# Antibody variants against a putative NADH dehydrogenase

Our target is a putative NADH dehydrogenase from Actinomycetota: MSEPTSEEAPERMTIVAWSGDLDKMWPTLILGSTGAAYGMRTTIFFTFWGLFPLVRDDVRITGKNTMTKALAGMNRPGISHMKLSKLQMAGAGPWMMKKLARDDKVTDPKELLDMCLELDVNLWPCEMTMEMLGLRQDQLIDGVGTPVGAATALSEMSKSQINLFI

We start from this antibody Fv, its heavy chain (HC) and light chain (LC) each numbered sequentially: VH: EVQLVQSGAEVKKPGASVKVSCKASGYISNANRAHWVRQAPGQGLEWIGGIVPLAGRTYYRRKFQGRVTMTADTSTSTVYMELSSLRSEDTAVYYCARESKDKGAQMYLIDYWGQGTLVTVSS VL: DVQVTQSPSSLSASVGDRVTITCRSSQSYRELRRNADYSWYLHKPGKAPQLLIYDDTRRASGVPDRFSGSGSGTDFTLTISSLQPEDFATYYCLQELGRLYTFGQGTKVEIK

Co-folded model of the target and the binder:
């Protein structure tokens, strides 16, 4: 497959990152960093469990009430704590996947997130998710934008030639 | 703070080429676009084209397609525009500009401009 | 090619006046409204252009509150609520549509 010509090349890409699973966040960050490296204006809208990799690894979410505390406790935030959607195997699955990536010199999600920051990819945290889980902006990693709502995300998607939900 | 410093004024004969440089001091992401804009005497601003320095991807106004080449050297934070087959109507001040990102709003803007380079094409 | 037309092409005003400059694209604005962004620049002879407004309505850093941008239908506008002595200059809108950028012809704001 040939690369798009400069006249036909997409100008904007928006990815909705809905899942925080390792095997879904990894390709999200690959496409985000690659899009930016190709010269696209690239935005990732992190919503629901997809927001958790943007939360600092040392943060424990207490939630606003008992139900939100329970939900946050069942899914630990932080990019280093991601689980696999399949083959979790009590942690053996993620460990094996990360070991394979290291052995083959594949860039891991933390490195890819750092690349997105260096390439000025827009990292948009979902306002509704932050309110629902009692998250504050100071609990997110540096370089993340102020929280945005769905209307803002949809406006960006309407300007994008590539729109992905992962 | 980012400053853009362009190469000095040039006088060229018709049919020649000119290459203008634009060096950034301070940090600006190589993933952000650089633009070239000119103003001929008595005329308004005219966008010529742009480049993403990291990707080397270029975008040219159709009017300039085939005569303009934009390049970048990321190791020296410098972008270049070369315009060939010069005509007298190419006499203008040529500006470089760079996009940056408003980190709070997460929006892009063209807010850094070079001082301009006068290119005079005369027989 | 898309043409971007500013009106008026020039105007005379006094310090303190309210000034409005309009930018219109030659294409149907319904099509463009979903895919285009506008910015506004101030340009004085011998100086580089200065960004005033980007992303249709956002003021650039350090730009006074008297400058505002808005869009309606096929028209985008720059408003200066109370003209100051330093505001006498030529103003340009810039349309970003996809990978292409198009300046309006400019509006010269002169002292009355």
């Amino acid at each position: 497959m040939s690369e798009p010509t400069s006249e036909e090349a997409p100008e904007r890409m928006t990815i909705v990152a809905w899942s925080g699973d390792l095997d879904k966040m990894w390709p999200t960050l690959i496409l985000g960093s690659t899009g930016a490296a190709y010269g696209m204006r690239t935005t990732i809208f992190f919503t629901f469990w997809g927001l958790f990799p943007l939360v600092r690894d040392d943060v424990r979410i207490t939630g606003k009430n008992t139900m939100t505390k329970a939900l946050a406790g069942m899914n630990r935030p932080g990019i280093s704590h991601m689980k696999l959607s399949k083959l979790q195997m009590a942690g053996a699955g993620p460990w094996m996947m990360k070991k394979l990536a290291r052995d083959d010199k594949v860039t891991d999600p933390k490195e890819l997130l750092d690349m997105c920051l260096e390439l000025d990819v827009n990292l948009w945290p979902c306002e509704m998710t932050m309110e629902m889980l009692g998250l504050r902006q100071d609990q997110l990693i540096d370089g993340v934008g102020t929280p945005v709502g769905a209307a803002t995300a949809l406006s960006e998607m309407s300007k994008s030639q590539i729109n992905l939900f992962i | 703070e980012v400053q853009l410093v362009q190469s000095g004024a040039e006088v060229k004969k018709p049919g020649a080429s000119v290459k203008v440089s634009c060096k950034a001091s301070g940090y600006i992401s190589n993933a952000n676009r650089a633009h070239w804009v000119r103003q001929a005497p008595g005329q308004g601003l005219e966008w010529i084209g742009g480049i993403v320095p990291l990707a080397g991807r270029t975008y040219y106004r159709r009017k300039f397609q085939g005569r303009v080449t934009m390049t970048a050297d990321t190791s020296t934070s410098t972008v270049y525009m070369e315009l060939s087959s010069l005509r007298s109507e190419d006499t203008a001040v040529y500006y470089c500009a760079r996009e940056s990102k408003d980190k709070g709003a997460q929006m892009y803007l063209i807010d850094y401009w070079g001082q301009g380079t006068l290119v005079t094409v005369s027989s | 090619d898309v043409q971007v037309t500013q009106s008026p092409s020039s105007l005379s005003a006094s310090v303190g006046d309210r000034v409005t400059i309009t930018c219109r694209s030659s294409q149907s604005y319904r099509e463009l409204r979903r895919n285009a962004d506008y910015s506004w620049y101030l340009h004085k002879p011998g100086k580089a252009p200065q960004l005033l407004i980007y992303d249709d309505t956002r003021r650039a850093s350090g730009v006074p509150d008297r400058f505002s941008g808005s869009g309606s239908g096929t028209d985008f506008t720059l408003t200066i609520s109370s003209l100051q002595p330093e505001d006498f200059a030529t103003y340009y809108c810039l349309q970003e549509l996809g990978r292409l950028y198009t300046f309006g012809q400019g509006t010269k704001v002169e002292i009355k």

Every structure here is a computed model, and every binding outcome is a prediction rather than a measurement.

## 1. LC N35K

We begin in CDR-L1, where LC Asn35 just grazes target Ser158 and Lys159. With N35K, the prediction is a better binder.

The lysine rests against both residues, makes a backbone hydrogen bond with target Ser158 and also bonds to target Ser155. This fuller contact probably outweighs the loss of packing between HC Arg57 and target Tyr38. We carry N35K forward.

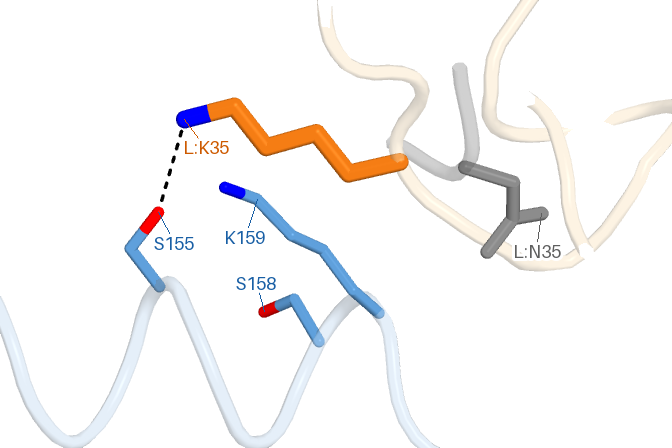
LC N35K beside target Ser155, Ser158 and Lys159, with the old side chain gray, the new one orange and the target blue. In every panel, a dashed line is a polar contact in that particular model; the text counts only contacts that most of the models share.

## 2. HC V52Q

In CDR-H2, HC Val52 sits against target Gly39. The V52Q candidate shows greatly reduced predicted binding compared with the best design so far.

No reliable pose emerges. Plausibly, a longer, polar side chain fits poorly where compact valine meets the target's backbone.

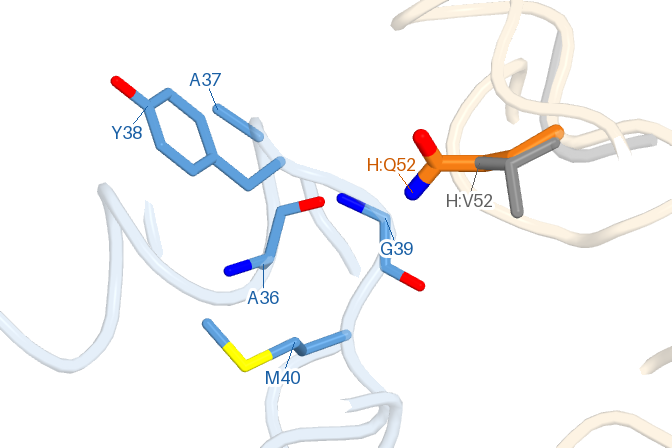
HC V52Q laid onto the earlier pose, near target Ala36 through Met40.

## 3. LC G98H

Now to CDR-L3, where LC Gly98 brushes target Glu11. Following G98H, the complex is predicted to be less stable.

The histidine does gain a hydrogen bond to target Gln161, so the contacts alone don't explain this. Perhaps the loop needs glycine's small size or backbone freedom.

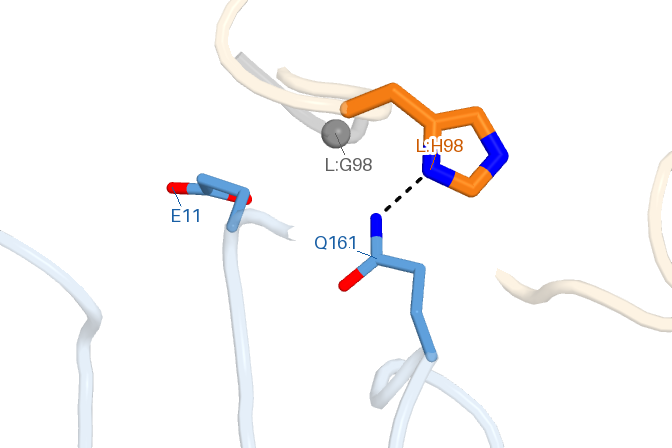
LC G98H with target Glu11 and Gln161.

## 4. HC E99D

HC Glu99, in CDR-H3, forms a salt bridge with target Arg41. E99D keeps the charge and removes one methylene. The prediction: a far worse binder.

The model cannot place this candidate with confidence. The likely lesson is that a salt bridge needs reach as well as charge.

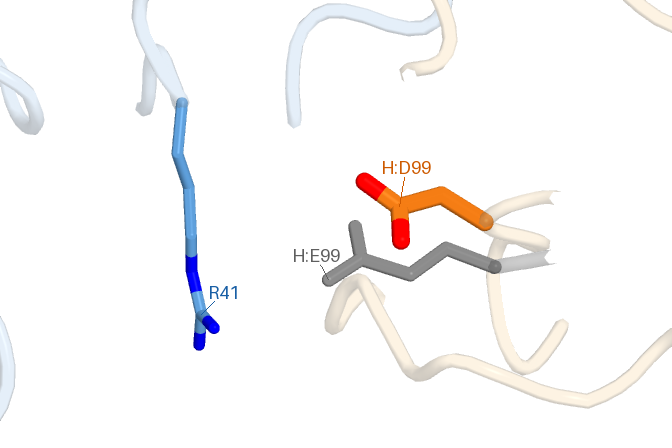
HC E99D with target Arg41.

## 5. HC R33H

In CDR-H1, HC Arg33 makes a salt bridge with target Glu11 and bonds to its backbone, while lying near the positive target Arg41. The R33H variant shows sharply reduced binding in the prediction.

Its pose is uncertain. Histidine, shorter and mostly neutral, presumably cannot replace arginine's hold on the glutamate.

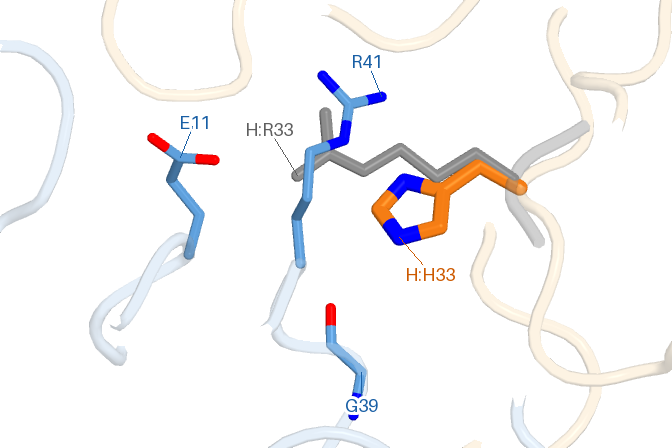
HC R33H laid onto the earlier pose, with target Glu11, Gly39 and Arg41.

## 6. HC G104K

HC Gly104, in CDR-H3, hydrogen-bonds through its backbone to target Thr146. Following G104K, the modelled complex is about equally stable.

The backbone bonds persist, and the lysine adds packing against that threonine. The backbone seems to do the work here, and the best design so far keeps its glycine.

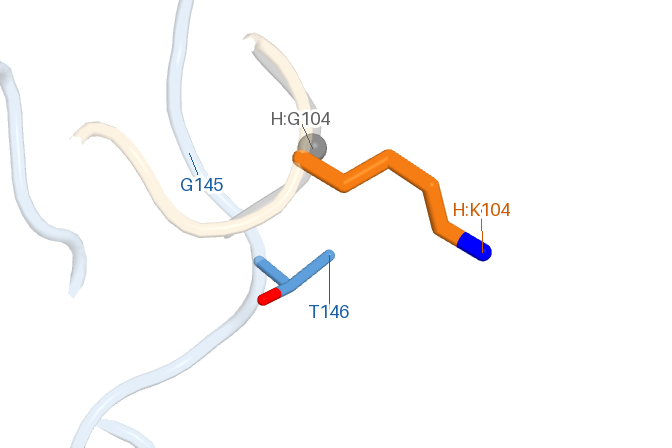
HC G104K with target Gly145 and Thr146.

## 7. HC Q106M

Further along that loop, HC Gln106 lies against target Asn122, Leu123, Trp124 and Gly145. Its backbone bonds to the asparagine and tryptophan, and its side chain to the leucine's backbone. Q106M gives a worse predicted binder.

Methionine keeps most of the packing but loses the bonds to target Leu123 and Trp124. HC Gly104 also loses its bond to the backbone of target Thr146, although HC Thr58 gains one to target Ser6. This strand apparently favors an amide that can pair with its backbone.

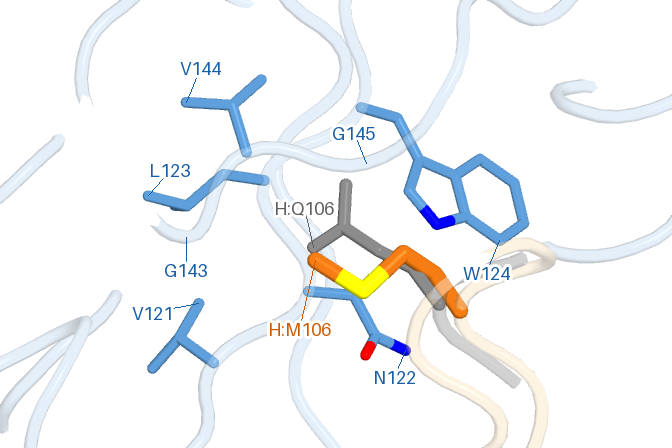
HC Q106M with target Val121 through Trp124 and Gly143 through Gly145.

## 8. HC Y108F

Still in CDR-H3, HC Tyr108 leans on target Arg41 and hydrogen-bonds to the backbone of target Asp120. The Y108F candidate shows much weaker computed binding.

There is no dependable pose to inspect. But phenylalanine lacks only the hydroxyl, which suggests that this hydrogen bond is an important anchor.

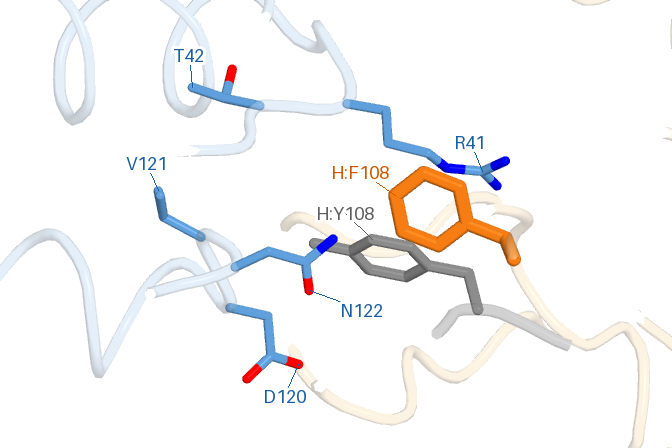
HC Y108F laid onto the earlier pose, near target Arg41, Asp120 and Asn122.

## 9. LC K35Y

We return to LC Lys35, which engages target Ser155, Ser158 and Lys159. Following K35Y, the complex is expected to be less stable.

Tyrosine keeps only the packing against target Lys159. Nearby, LC Asp55 loses its salt bridge to that lysine, and LC Arg34 leaves target Gln161. A rigid ring probably follows this helix less well than a flexible chain with a hydrogen-bond donor.

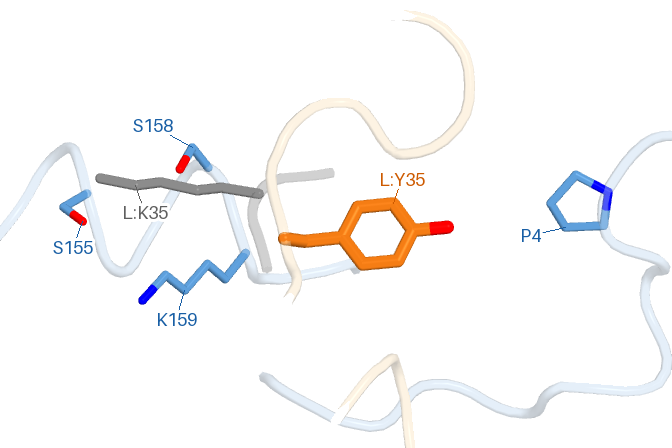
LC K35Y with target Ser155, Ser158 and Lys159.

## 10. HC K101P

HC Lys101, in CDR-H3, nestles against target Asp120 and Asn122, bonding to the asparagine and to the backbone of target Asp120 and Val121. For K101P, the prediction is a much poorer binder.

The model settles on no clear arrangement. Proline cannot donate hydrogen bonds, and its ring may also distort the loop.

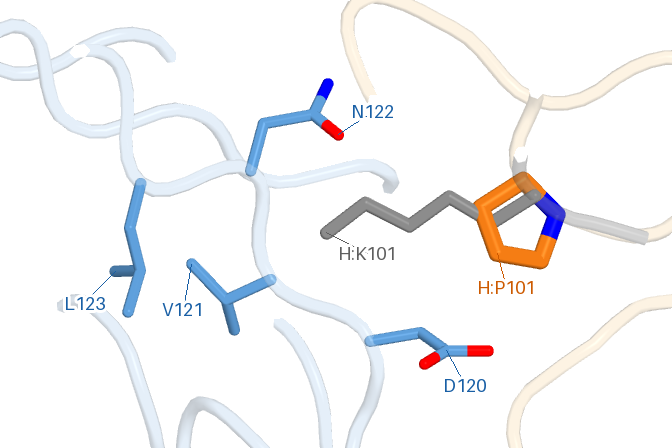
HC K101P laid onto the earlier pose, with target Asp120 through Leu123.

## 11. LC G98M

Back at LC Gly98, with its faint contact to target Glu11, the mutation is now to methionine. The G98M variant shows greatly reduced predicted binding.

No trustworthy pose results. Both a ring and a flexible chain fare worse than glycine, which points to limited room or a backbone shape that favors glycine.

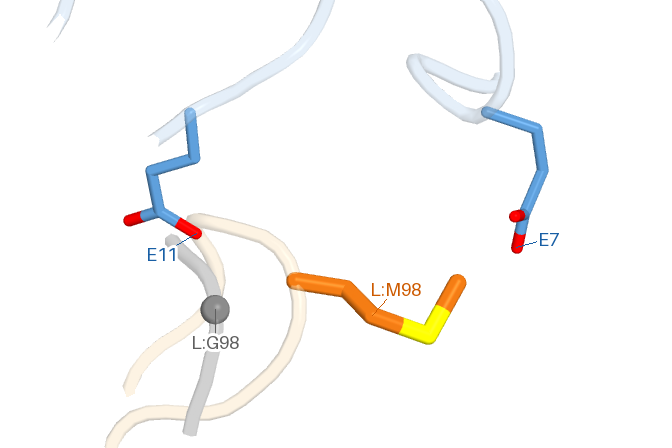
LC G98M with target Glu7 and Glu11.

## 12. LC Y29L

In CDR-L1, LC Tyr29 only skims target Ser158. Following Y29L, the computed complex is far less stable.

The pose is unresolved, and so slight a contact doesn't explain the drop. The ring may support the shape of its own loop.

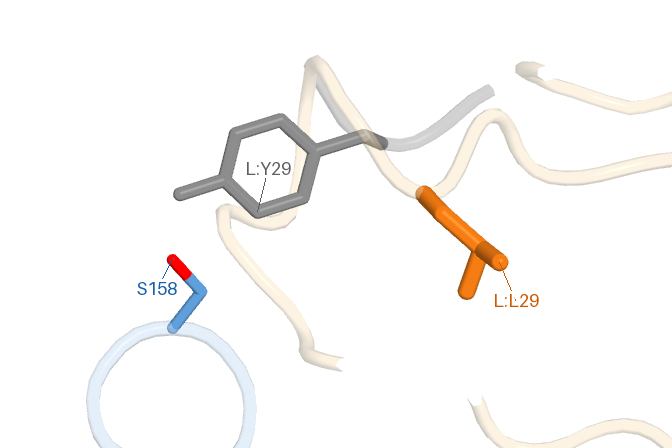
LC Y29L laid onto the earlier pose, near target Ser158.

## 13. LC R99M

LC Arg99, in CDR-L3, rests against target Glu8 and Glu11. R99M yields a better predicted binder.

Methionine keeps the contact with target Glu11. Elsewhere, LC Arg34 gains a bond to the backbone of target Lys159, while HC Arg33 comes near the like charge of target Arg12. The old arginine has no salt bridge to either glutamate, so its charge may be dispensable. R99M joins N35K in the best design so far.

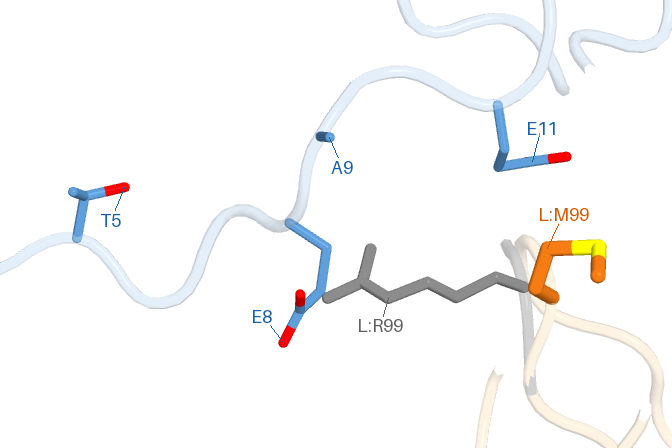
LC R99M with target Thr5, Glu8, Ala9 and Glu11.

## 14. HC R33S

HC Arg33 now pairs with target Glu11 while sitting close to target Arg12 and Arg41. The R33S candidate shows reduced binding in the model.

Serine makes no lasting contact. HC Arg57 and HC Tyr59 gain packing, but links from HC Gln106 to target Asn122, HC Tyr108 to target Asp120 and LC Glu96 to target Arg41 are lost. Since histidine also fares worse, arginine may help seat the wider interface.

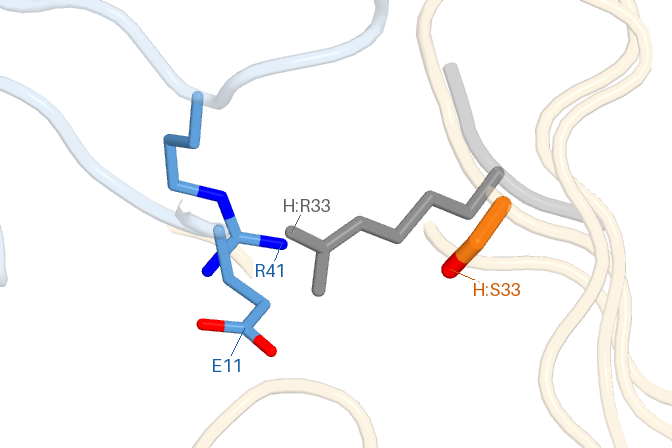
HC R33S with target Glu11 and Arg41.

## 15. LC L100D

LC Leu100, in CDR-L3, has no consistent contact with the target. Following L100D, the complex is predicted to be more stable.

Aspartate has none either, so the effect looks indirect. HC Tyr59 now meets target Glu11, and HC Arg33 is no longer close to target Arg12. The negative charge may help balance this arginine-rich region. We keep L100D.

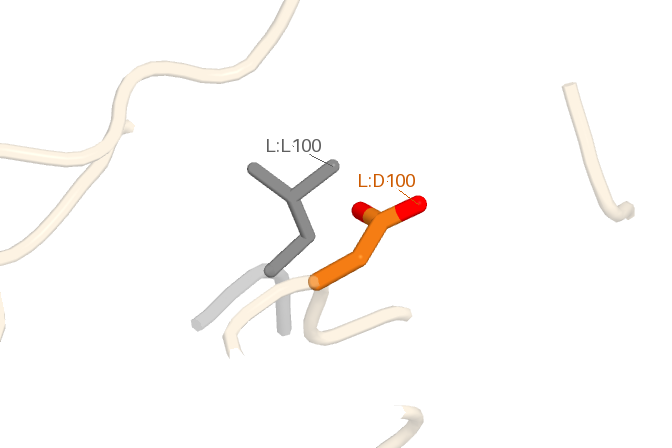
LC L100D, with no target residue close enough to draw.

## The overall best design and what the target favors

The best design carries LC N35K + R99M + L100D and is predicted to bind far better than the start, with a confidently modelled interface: VH: EVQLVQSGAEVKKPGASVKVSCKASGYISNANRAHWVRQAPGQGLEWIGGIVPLAGRTYYRRKFQGRVTMTADTSTSTVYMELSSLRSEDTAVYYCARESKDKGAQMYLIDYWGQGTLVTVSS VL: DVQVTQSPSSLSASVGDRVTITCRSSQSYRELRRKADYSWYLHKPGKAPQLLIYDDTRRASGVPDRFSGSGSGTDFTLTISSLQPEDFATYYCLQELGMDYTFGQGTKVEIK

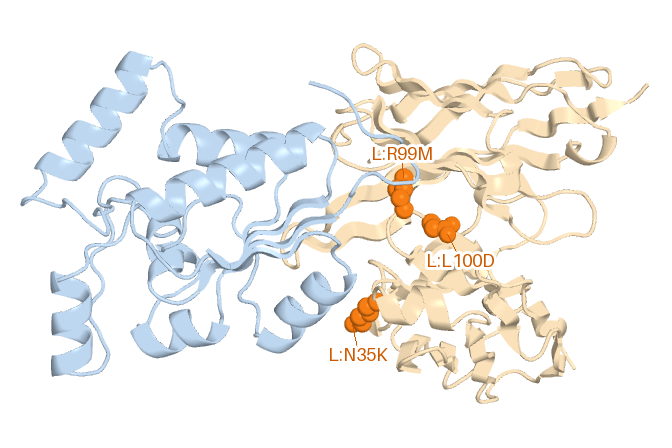
The whole final complex, target pale blue and binder pale orange, with the mutated side chains as orange spheres.

So what does this target want? In CDR-H3, the predictions favor precise polar contacts: HC Glu99 reaching target Arg41, and HC Lys101, Gln106 and Tyr108 hydrogen-bonding along target Asp120 to Leu123. HC Gly104 bonds through its backbone and tolerates lysine. Compact HC Val52 and long, positive HC Arg33 are also preferred, although neither retains its earlier favorable contacts in the final model.

On the light chain, the predictions favor flexible LC Lys35 against the target helix, neutral LC Met99 beside target Glu11, and acidic LC Asp100 next to it. LC Asp37, Asp55 and Glu96 supply salt bridges to the target's Arg12, Arg41 and Lys159, though no candidate tests them.

The predictions argue against shortening HC Glu99, stripping hydrogen-bonding groups from CDR-H3, enlarging LC Gly98, or treating LC Tyr29 as expendable because it hardly meets the target.